# Nanobody substitutions against a DUF2147 protein

The target is a DUF2147 domain-containing protein from Alphaproteobacteria.

Target sequence: MKPCSLPIAAASLLALCWPAAASAEPYYGLWRNPKDSVRVRTHPCGARLCGTVEWANDKAKADAREGGTENLVGTELFRDFRPGKNDIWRGKVFVPDMNKTFSGTLTVTDGGGTLRARGCLFAGVGCKSQYWTRIDEAAPR

Starting nanobody, numbered sequentially along its chain: QLQLVESGGGLVQAGGSMRLSCAASRNIDVDSVGWHRQAPGKQRELVAKILFVVTKYADSVKGRFTISRDNTKNTVYLQMNSLKVEDTAVYYCAAKDGSFSDTYWGQGTQVTVSS

Co-folded model of the target and the binder:
């Protein structure tokens, strides 16, 4: 939990430390899957974290169409993730190849460079992880 | 690397049944594994696939074909019942070790359904 960073006007005790949720900022960005066939942008979606396909190669698009997803670019793969215990975010992962949504977790590691996406059928059963790599987007000024 | 070897194809009368097998060279418990087919002059199309216990079937085979697997043998099966002449094709086993990863293909096995 972060300490209070901005005390305002000493006359009010309502300048409270709000409990900080686990920071979402390390989770935002553009990520490529291991083959760099799909790139997902993680972004706020209300008070939650979502991930939307920003780019995909032709094979990935064809795989998605085979599963019933006609437009892979613009599709949300990571849905409604919320912070959980130990800075592990929990939500849903859509798998276009199977046209199926699984429970999942997201964890950022390697100093912010790796996003571990883990999907499970239920309660830790039938689990699989993919490790997405952050794509540097900033250009020097 | 992943090697896939199909077996069980052949000639069968319409209305008959056949079971295809696909033996994998390593554990495939967490892979998406399935079957595609290619009829003469047509594009290869999905028939069925399985990831854990979740299955997906092409509309043309629902209710007639059943995909299953035996993880102790690293093998995936396609049980084909009520076969029709239009099911005639080369059937390929396919596997992926993740969404949008490379697909590993077997060499194919011919299924011919005679009227």
């Amino acid at each position: 939990m972060k300490p209070c960073s901005l005390p305002i006007a000493a006359a009010s005790l309502l300048a409270l430390c709000w409990p900080a949720a686990a920071s979402a900022e390390p989770y935002y960005g553009l990520w490529r899957n291991p083959k760099d066939s799909v790139r997902v942008r993680t972004h706020p979606c209300g008070a939650r974290l979502c991930g939307t396909v920003e780019w995909a190669n032709d094979k990935a698009k064809a795989d998605a169409r085979e599963g019933g997803t006609e437009n892979l670019v613009g599709t949300e793969l990571f849905r409604d993730f919320r912070p959980g215990k130990n800075d592990i975010w929990r939500g849903k992962v859509f798998v276009p190849d199977m046209n199926k949504t699984f429970s999942g977790t997201l964890t950022v590691t390697d100093g912010g460079g790796t996003l571990r996406a883990r999907g499970c059928l239920f309660a830790g059963v039938g689990c699989k992880s993919q490790y997405w790599t952050r794509i540097d987007e900033a250009a020097p000024r | 690397q992943l090697q896939l070897v199909e077996s069980g194809g052949g000639l069968v009368q319409a209305g008959g049944s056949m079971r295809l097998s696909c033996a994998a060279s390593r554990n495939i418990d967490v892979d998406s594994v399935g079957w595609h087919r290619q009829a003469p002059g047509k594009q290869r199309e999905l028939v069925a696939k399985i990831l854990f216990v979740v299955t997906k079937y092409a509309d043309s085979v629902k209710g007639r074909f059943t995909i299953s697997r035996d993880n102790t043998k690293n093998t995936v099966y396609l049980q084909m019942n009520s076969l029709k002449v239009e099911d005639t094709a080369v059937y390929y086993c396919a596997a992926k070790d993740g969404s949008f990863s490379d697909t590993y293909w077997g060499q194919g096995t011919q299924v011919t359904v005679s009227s």

None of these binders has been made or assayed, so every structure and outcome is a computed prediction.

## Design 1

In the binder's CDR3, Asp97 and Ser99 make backbone hydrogen bonds to target Lys128 and Gln130, respectively. Aspartate 97 to glutamate with serine 99 to arginine: keep or toss, for predicted binding?

Result: Toss; predicted binding worsens sharply. The variant cannot be placed reliably on the target. The longer side chains may crowd the loop, but neither can be blamed individually.

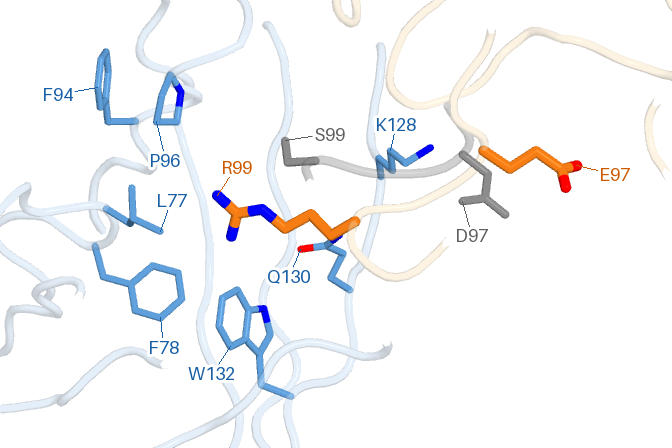
Aspartate 97 to glutamate and serine 99 to arginine, overlaid on the earlier pose near target Lys128, Gln130 and Trp132, with old side chains gray, new ones orange and target residues blue. Each close-up shows one of several predicted models, with close polar atoms joined by dashes; the description keeps to bonds found in a majority of the models.

## Design 2

Binder Val30, in CDR1, makes a backbone hydrogen bond to target Lys128. Is the valine 30 to threonine variant likely to gain or lose affinity?

Result: It is predicted to gain a great deal and becomes the working design. Thr30 adds a hydrogen bond and packing against target Lys128, while binder Asp97 trades its backbone bond to that lysine for a salt bridge. Threonine probably suits this polar spot by offering a hydroxyl within valine's shape.

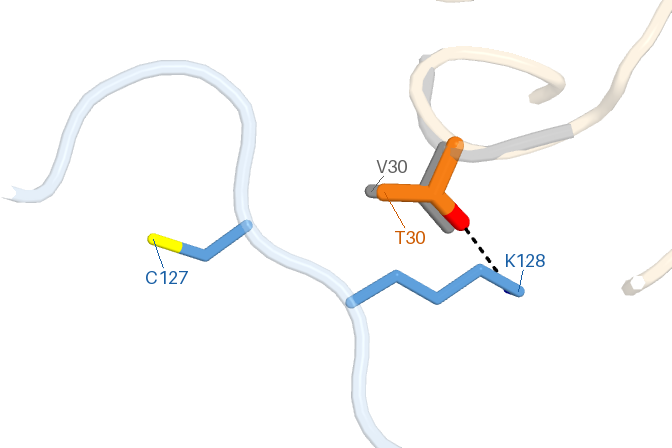
Valine 30 to threonine, beside target Cys127 and Lys128.

## Design 3

The binder's CDR2 Val53 grazes target Leu121, and its CDR3 Ser99 makes a backbone hydrogen bond to target Gln130. Suppose valine 53 to threonine and serine 99 to glutamine were present. Would this become a poorer binder?

Result: No, a better one by prediction, and both substitutions carry forward. Thr53 still only grazes Leu121. Gln99 keeps the backbone bond, rests against target Val95 and Asp97, and hydrogen-bonds to that aspartate's side chain and backbone. Glutamine's reach may help, though the two substitutions are not tested separately.

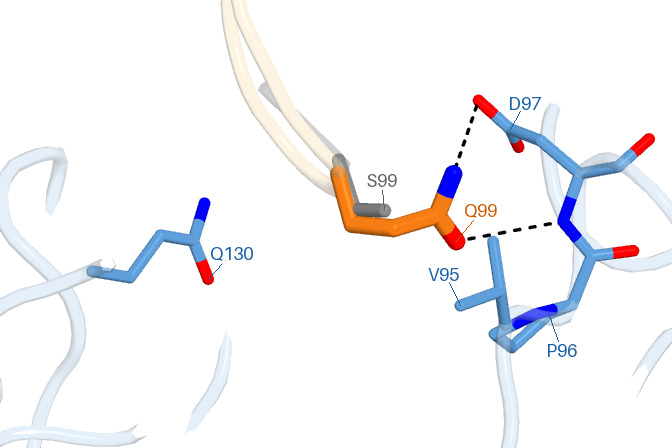
Serine 99 to glutamine, with target Val95, Pro96, Asp97 and Gln130.

## Design 4

Binder Leu51, in CDR2, lies against target Met98. Leucine 51 to valine: keep or toss?

Result: Toss; computed binding is much weaker. Val51 still touches Met98, but binder Lys56 loses a hydrogen bond to the target's Gly67 backbone, and binder Phe100 leaves target Leu77. A shorter side chain that branches near the backbone may change how the nanobody sits.

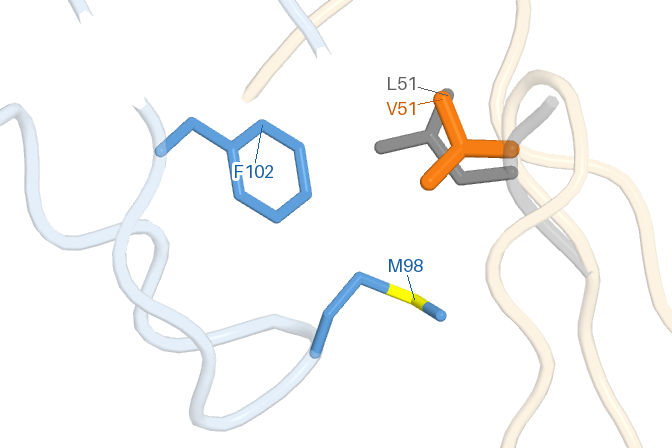
Leucine 51 to valine, near target Met98 and Phe102.

## Design 5

The binder's CDR3 Asp97 forms a salt bridge with target Lys128. Is aspartate 97 to lysine likely to raise or lower affinity?

Result: A large loss is predicted, so aspartate stays. Lys97 makes only a backbone hydrogen bond to target Lys128, and binder Thr30 loses its hydrogen bond and packing there. The likely cause is that charge attraction has become repulsion.

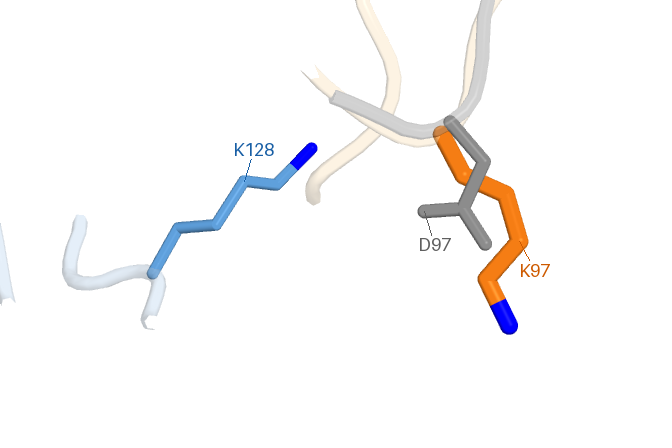
Aspartate 97 to lysine, beside target Lys128.

## Design 6

Binder Leu51 in CDR2 contacts target Met98, and binder Ser101 in CDR3 makes a backbone hydrogen bond to target Lys59. With leucine 51 to threonine and serine 101 to arginine, would binding be poorer?

Result: Yes, far poorer as modelled, and both are dropped. No dependable binding arrangement emerges, so contacts cannot explain the loss. Reduced hydrophobic packing at 51 and extra bulk at 101 could each contribute.

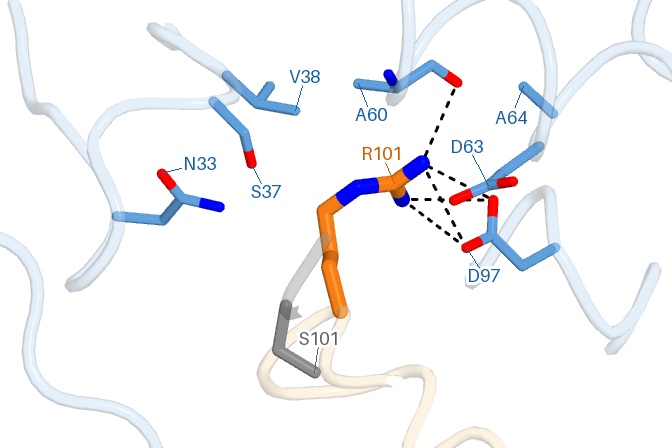
Serine 101 to arginine, with target Ser37, Val38, Ala60 and Asp63.

## Design 7

Binder Ser32, in CDR1, makes only glancing contact with target Met98. Serine 32 to isoleucine: keep or toss?

Result: Keep; predicted binding improves, and this becomes the working design. Ile32 sits against target Asp97, while binder Gln99 exchanges its hydrogen bonds to that aspartate for one to the backbone of target Phe94. Isoleucine plausibly fills space that serine leaves empty.

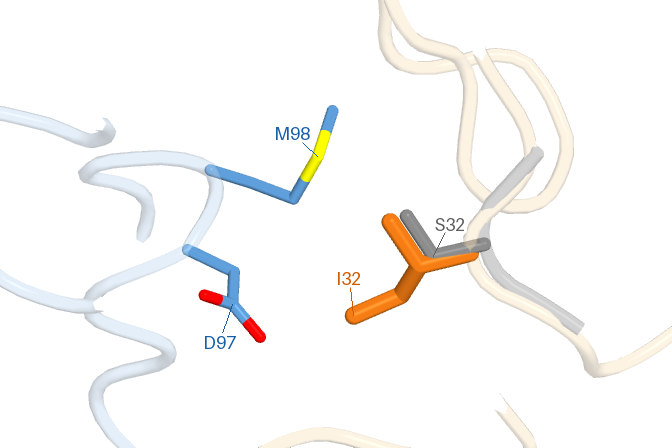
Serine 32 to isoleucine, near target Asp97 and Met98.

## Design 8

In the binder's CDR2, Leu51 touches target Met98 and Phe102, and Lys56 touches target Gly67. Is a variant with leucine 51 to methionine and lysine 56 to leucine likely to gain or lose affinity?

Result: Likely neither; predicted affinity holds, and the working design is unchanged. Both new residues contact target Met98, while the Phe102 and Gly67 contacts lapse. One set of nonpolar contacts may simply replace another.

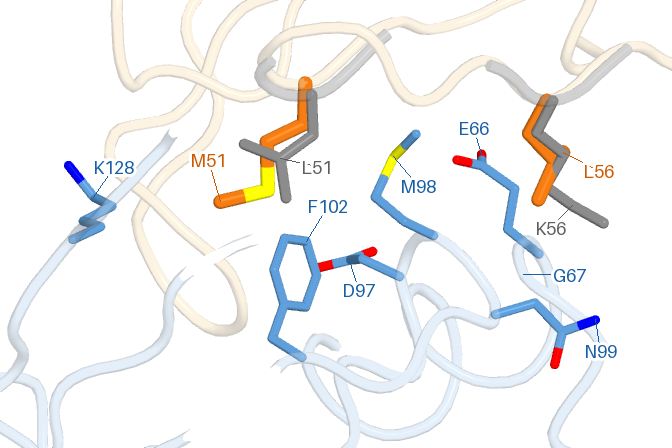
Leucine 51 to methionine and lysine 56 to leucine, with target Gly67, Met98 and Phe102.

## Design 9

The binder's CDR3 Ser101 has a backbone hydrogen bond to target Lys59. Suppose serine 101 to arginine were present alone. Would the binder be poorer?

Result: Yes, much poorer by prediction, so serine stays. Arg101 loses that bond and merely brushes target Pro34, Lys35 and Gln130. A long cation probably fits badly near target Lys35 and Lys59. This substitution could suffice to explain design 6, though that does not clear threonine at 51.

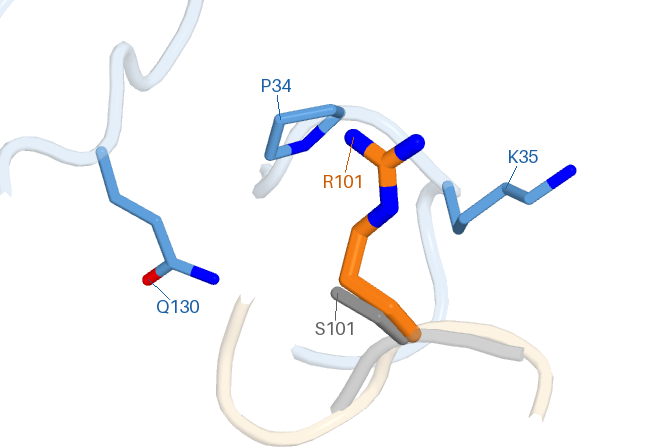
Serine 101 to arginine, near target Pro34, Lys35 and Gln130.

## Design 10

Binder Ile50, in CDR2, scarcely reaches target Met98. Isoleucine 50 to tryptophan: keep or toss?

Result: Toss; modelled binding worsens greatly. Trp50 has similarly faint contact with Met98. Among other shifts, binder Phe52 exchanges target Cys127 for Phe102, and binder His36 loses packing against target Glu66. These changes do not clearly explain so large a loss; the bulky ring may disturb the nanobody's own structure.

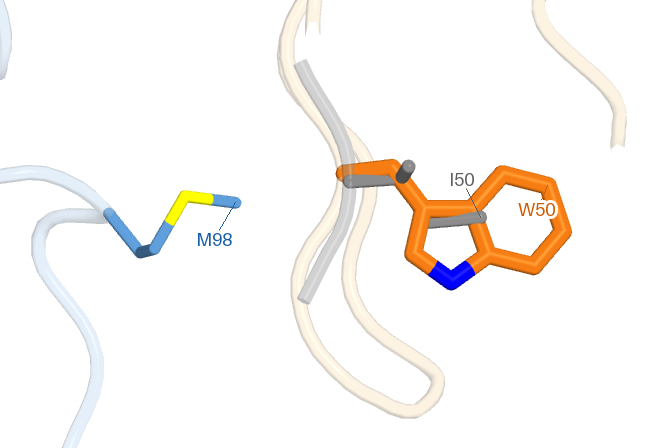
Isoleucine 50 to tryptophan, with target Met98.

## Design 11

The binder's CDR3 Phe100 nestles among target Val38, Ala60, Leu72, Leu77 and Pro96, with a backbone hydrogen bond to Ser37. Is phenylalanine 100 to tryptophan likely to raise or lower affinity?

Result: Affinity is expected to fall, so phenylalanine stays. Trp100 keeps the hydrophobic neighbors and adds target Trp132, but the Ser37 bond disappears, as does the bond from binder Ser101 to target Lys59. The larger ring seems to fit only by displacing the loop's backbone.

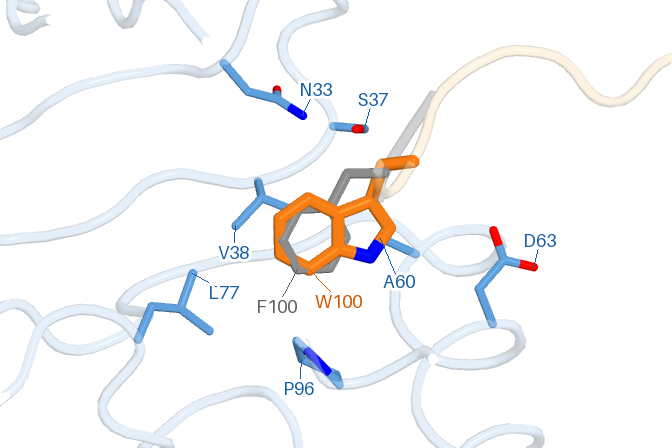
Phenylalanine 100 to tryptophan, among target Ser37, Val38, Ala60, Leu77 and Pro96.

## Design 12

In CDR3, binder Gly98 skims target Lys128 and Gln130. Binder Gln99 lies against target Val95 and Asp97, with hydrogen bonds to Phe94 and Gln130. Would glycine 98 to threonine with glutamine 99 to serine make a poorer binder?

Result: Yes, a poorer one as computed, and neither is kept. Thr98 contacts Lys128 and hydrogen-bonds to Gln130. Ser99 hydrogen-bonds to target Asp97 but lacks glutamine's other contacts. Lost reach at 99 or lost flexibility at 98 may outweigh the gains, which include a salt bridge from binder Asp31 to target Lys128.

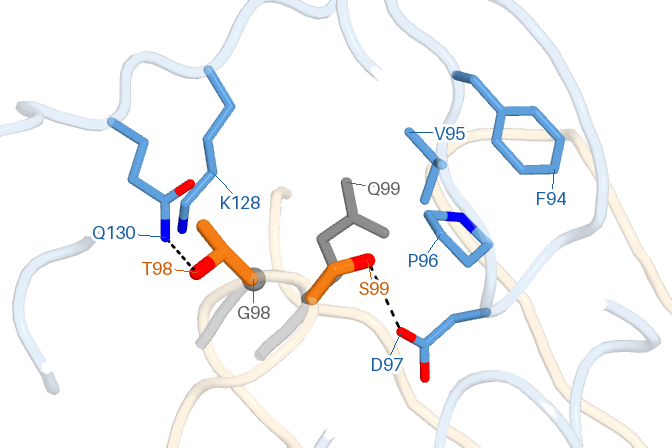
Glycine 98 to threonine and glutamine 99 to serine, with target Phe94, Val95, Asp97, Lys128 and Gln130.

## Design 13

Binder Phe100 extends from CDR3 into the target pocket that includes Val38, Leu72 and Pro96. Phenylalanine 100 to lysine: keep or toss?

Result: Toss; predicted binding falls steeply. Lys100 loses the pocket contacts and the backbone bond to target Ser37, leaving a faint touch on target Lys35. Burying a charge among nonpolar residues is probably too costly.

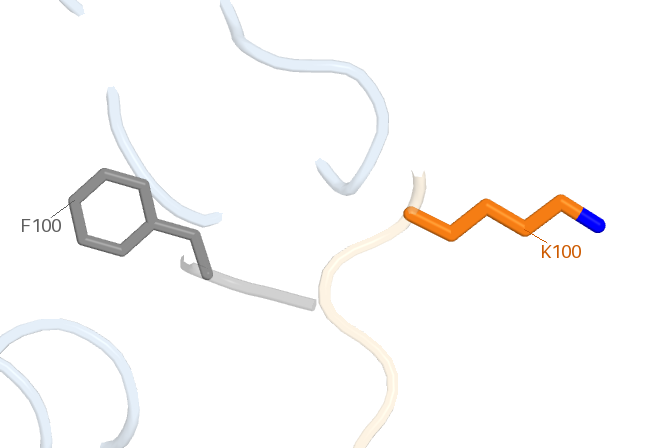
Phenylalanine 100 to lysine, with the earlier binder overlaid on the new pose and no target residue close enough to draw.

## Design 14

The binder's CDR2 Lys56 rests against target Gly67. Is a variant with only lysine 56 to leucine likely to gain or lose affinity?

Result: Likely neither; computed affinity is about the same, and lysine stays. Leu56 touches target Gly67 and Met98, amid gains and losses elsewhere. Together with design 8, this suggests that the positive charge here is dispensable.

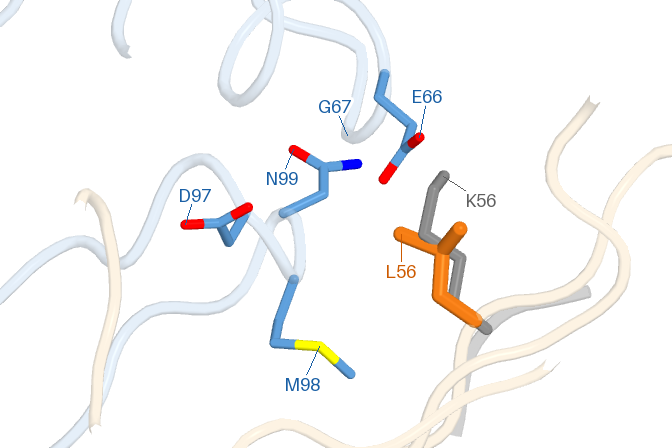
Lysine 56 to leucine, near target Glu66, Gly67 and Met98.

## Design 15

Binder Thr30 in CDR1 touches and hydrogen-bonds to target Lys128, while binder Gly98 in CDR3 just reaches target Lys128 and Gln130. Suppose threonine 30 to tryptophan and glycine 98 to glutamate were present. Would binding be poorer?

Result: Yes, it is predicted to be far poorer, and both are discarded. Trp30 lies along target Gly126, Cys127 and Lys128, and Glu98 hydrogen-bonds to Gln130. However, Lys128 loses both the threonine hydrogen bond and its salt bridge with binder Asp97, and binder Phe52 leaves Gly126 and Cys127. Disruption of this patch is a plausible cause, with either substitution potentially responsible.

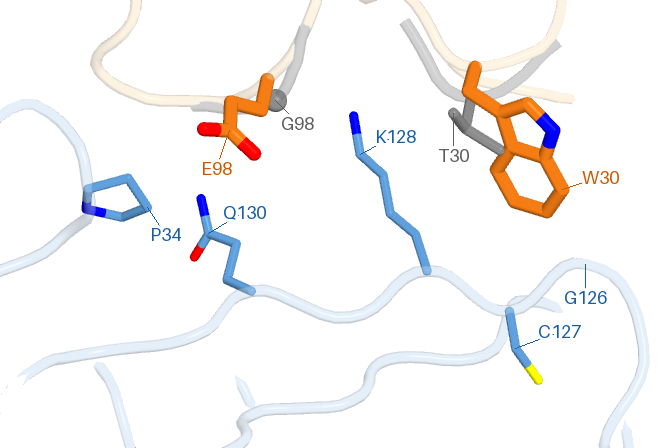
Threonine 30 to tryptophan and glycine 98 to glutamate, with target Gly126, Cys127, Lys128 and Gln130.

## Design 16

Binder Phe52, in CDR2, lies against target Gly126 and Cys127. Phenylalanine 52 to tryptophan: keep or toss?

Result: Either. Predicted binding is essentially unaffected, and the working design retains phenylalanine. Trp52 keeps both contacts and adds target Phe102, Gly119, Cys120 and Leu121. There appears to be room for a larger ring, but the contacts do not explain why it brings no benefit.

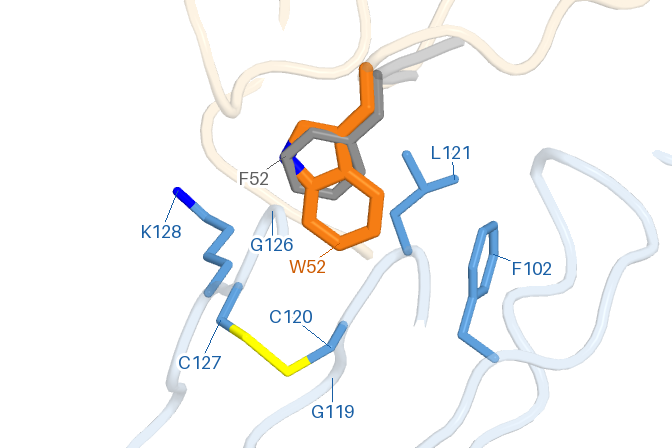
Phenylalanine 52 to tryptophan, among target Phe102, Leu121, Gly126 and Cys127.

## The best design overall

Design 7 ranks highest and is predicted to bind far better than the starting nanobody. It carries valine 30 to threonine, serine 32 to isoleucine, valine 53 to threonine and serine 99 to glutamine.

Final sequence: QLQLVESGGGLVQAGGSMRLSCAASRNIDTDIVGWHRQAPGKQRELVAKILFTVTKYADSVKGRFTISRDNTKNTVYLQMNSLKVEDTAVYYCAAKDGQFSDTYWGQGTQVTVSS

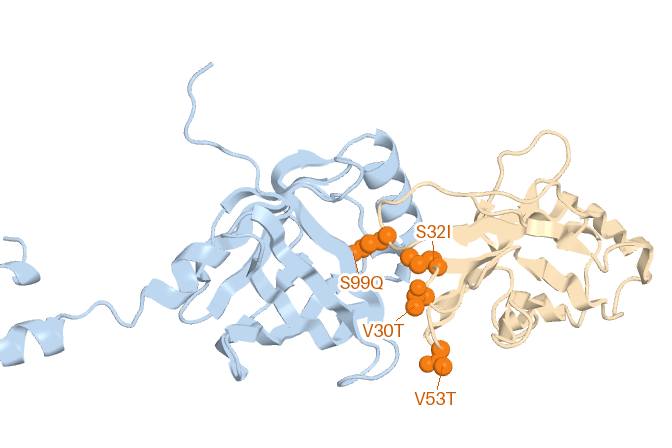
The whole final complex, with the target pale blue, the binder pale orange and side chains that differ from the start as orange spheres.

## What this target wants

The predictions favor phenylalanine at binder position 100, filling the target pocket of Val38, Ala60, Leu72, Leu77 and Pro96. Target Lys128 is best met by a small hydrogen-bonding residue, binder Thr30, and an acid, binder Asp97. The target stretch from Phe94 to Met98 suits the binder's hydrophobic Ile32 and Leu51, and probably its long, polar Gln99.

Further salt bridges, never varied here, link binder Lys49 to target Glu66, binder Lys96 to target Asp63 and Asp97, and binder Asp102 to target Lys35. The binder tolerates tryptophan at 52 and leucine at 56.

The predictions disfavor lysine at binder positions 97 and 100, arginine at 101, valine at 51 and tryptophan at 50 or 100. Replacing Gly98 also fares poorly, though it is only tried alongside other substitutions. Overall, they favor side chains that fit while preserving nearby polar contacts over those that simply touch more of the target.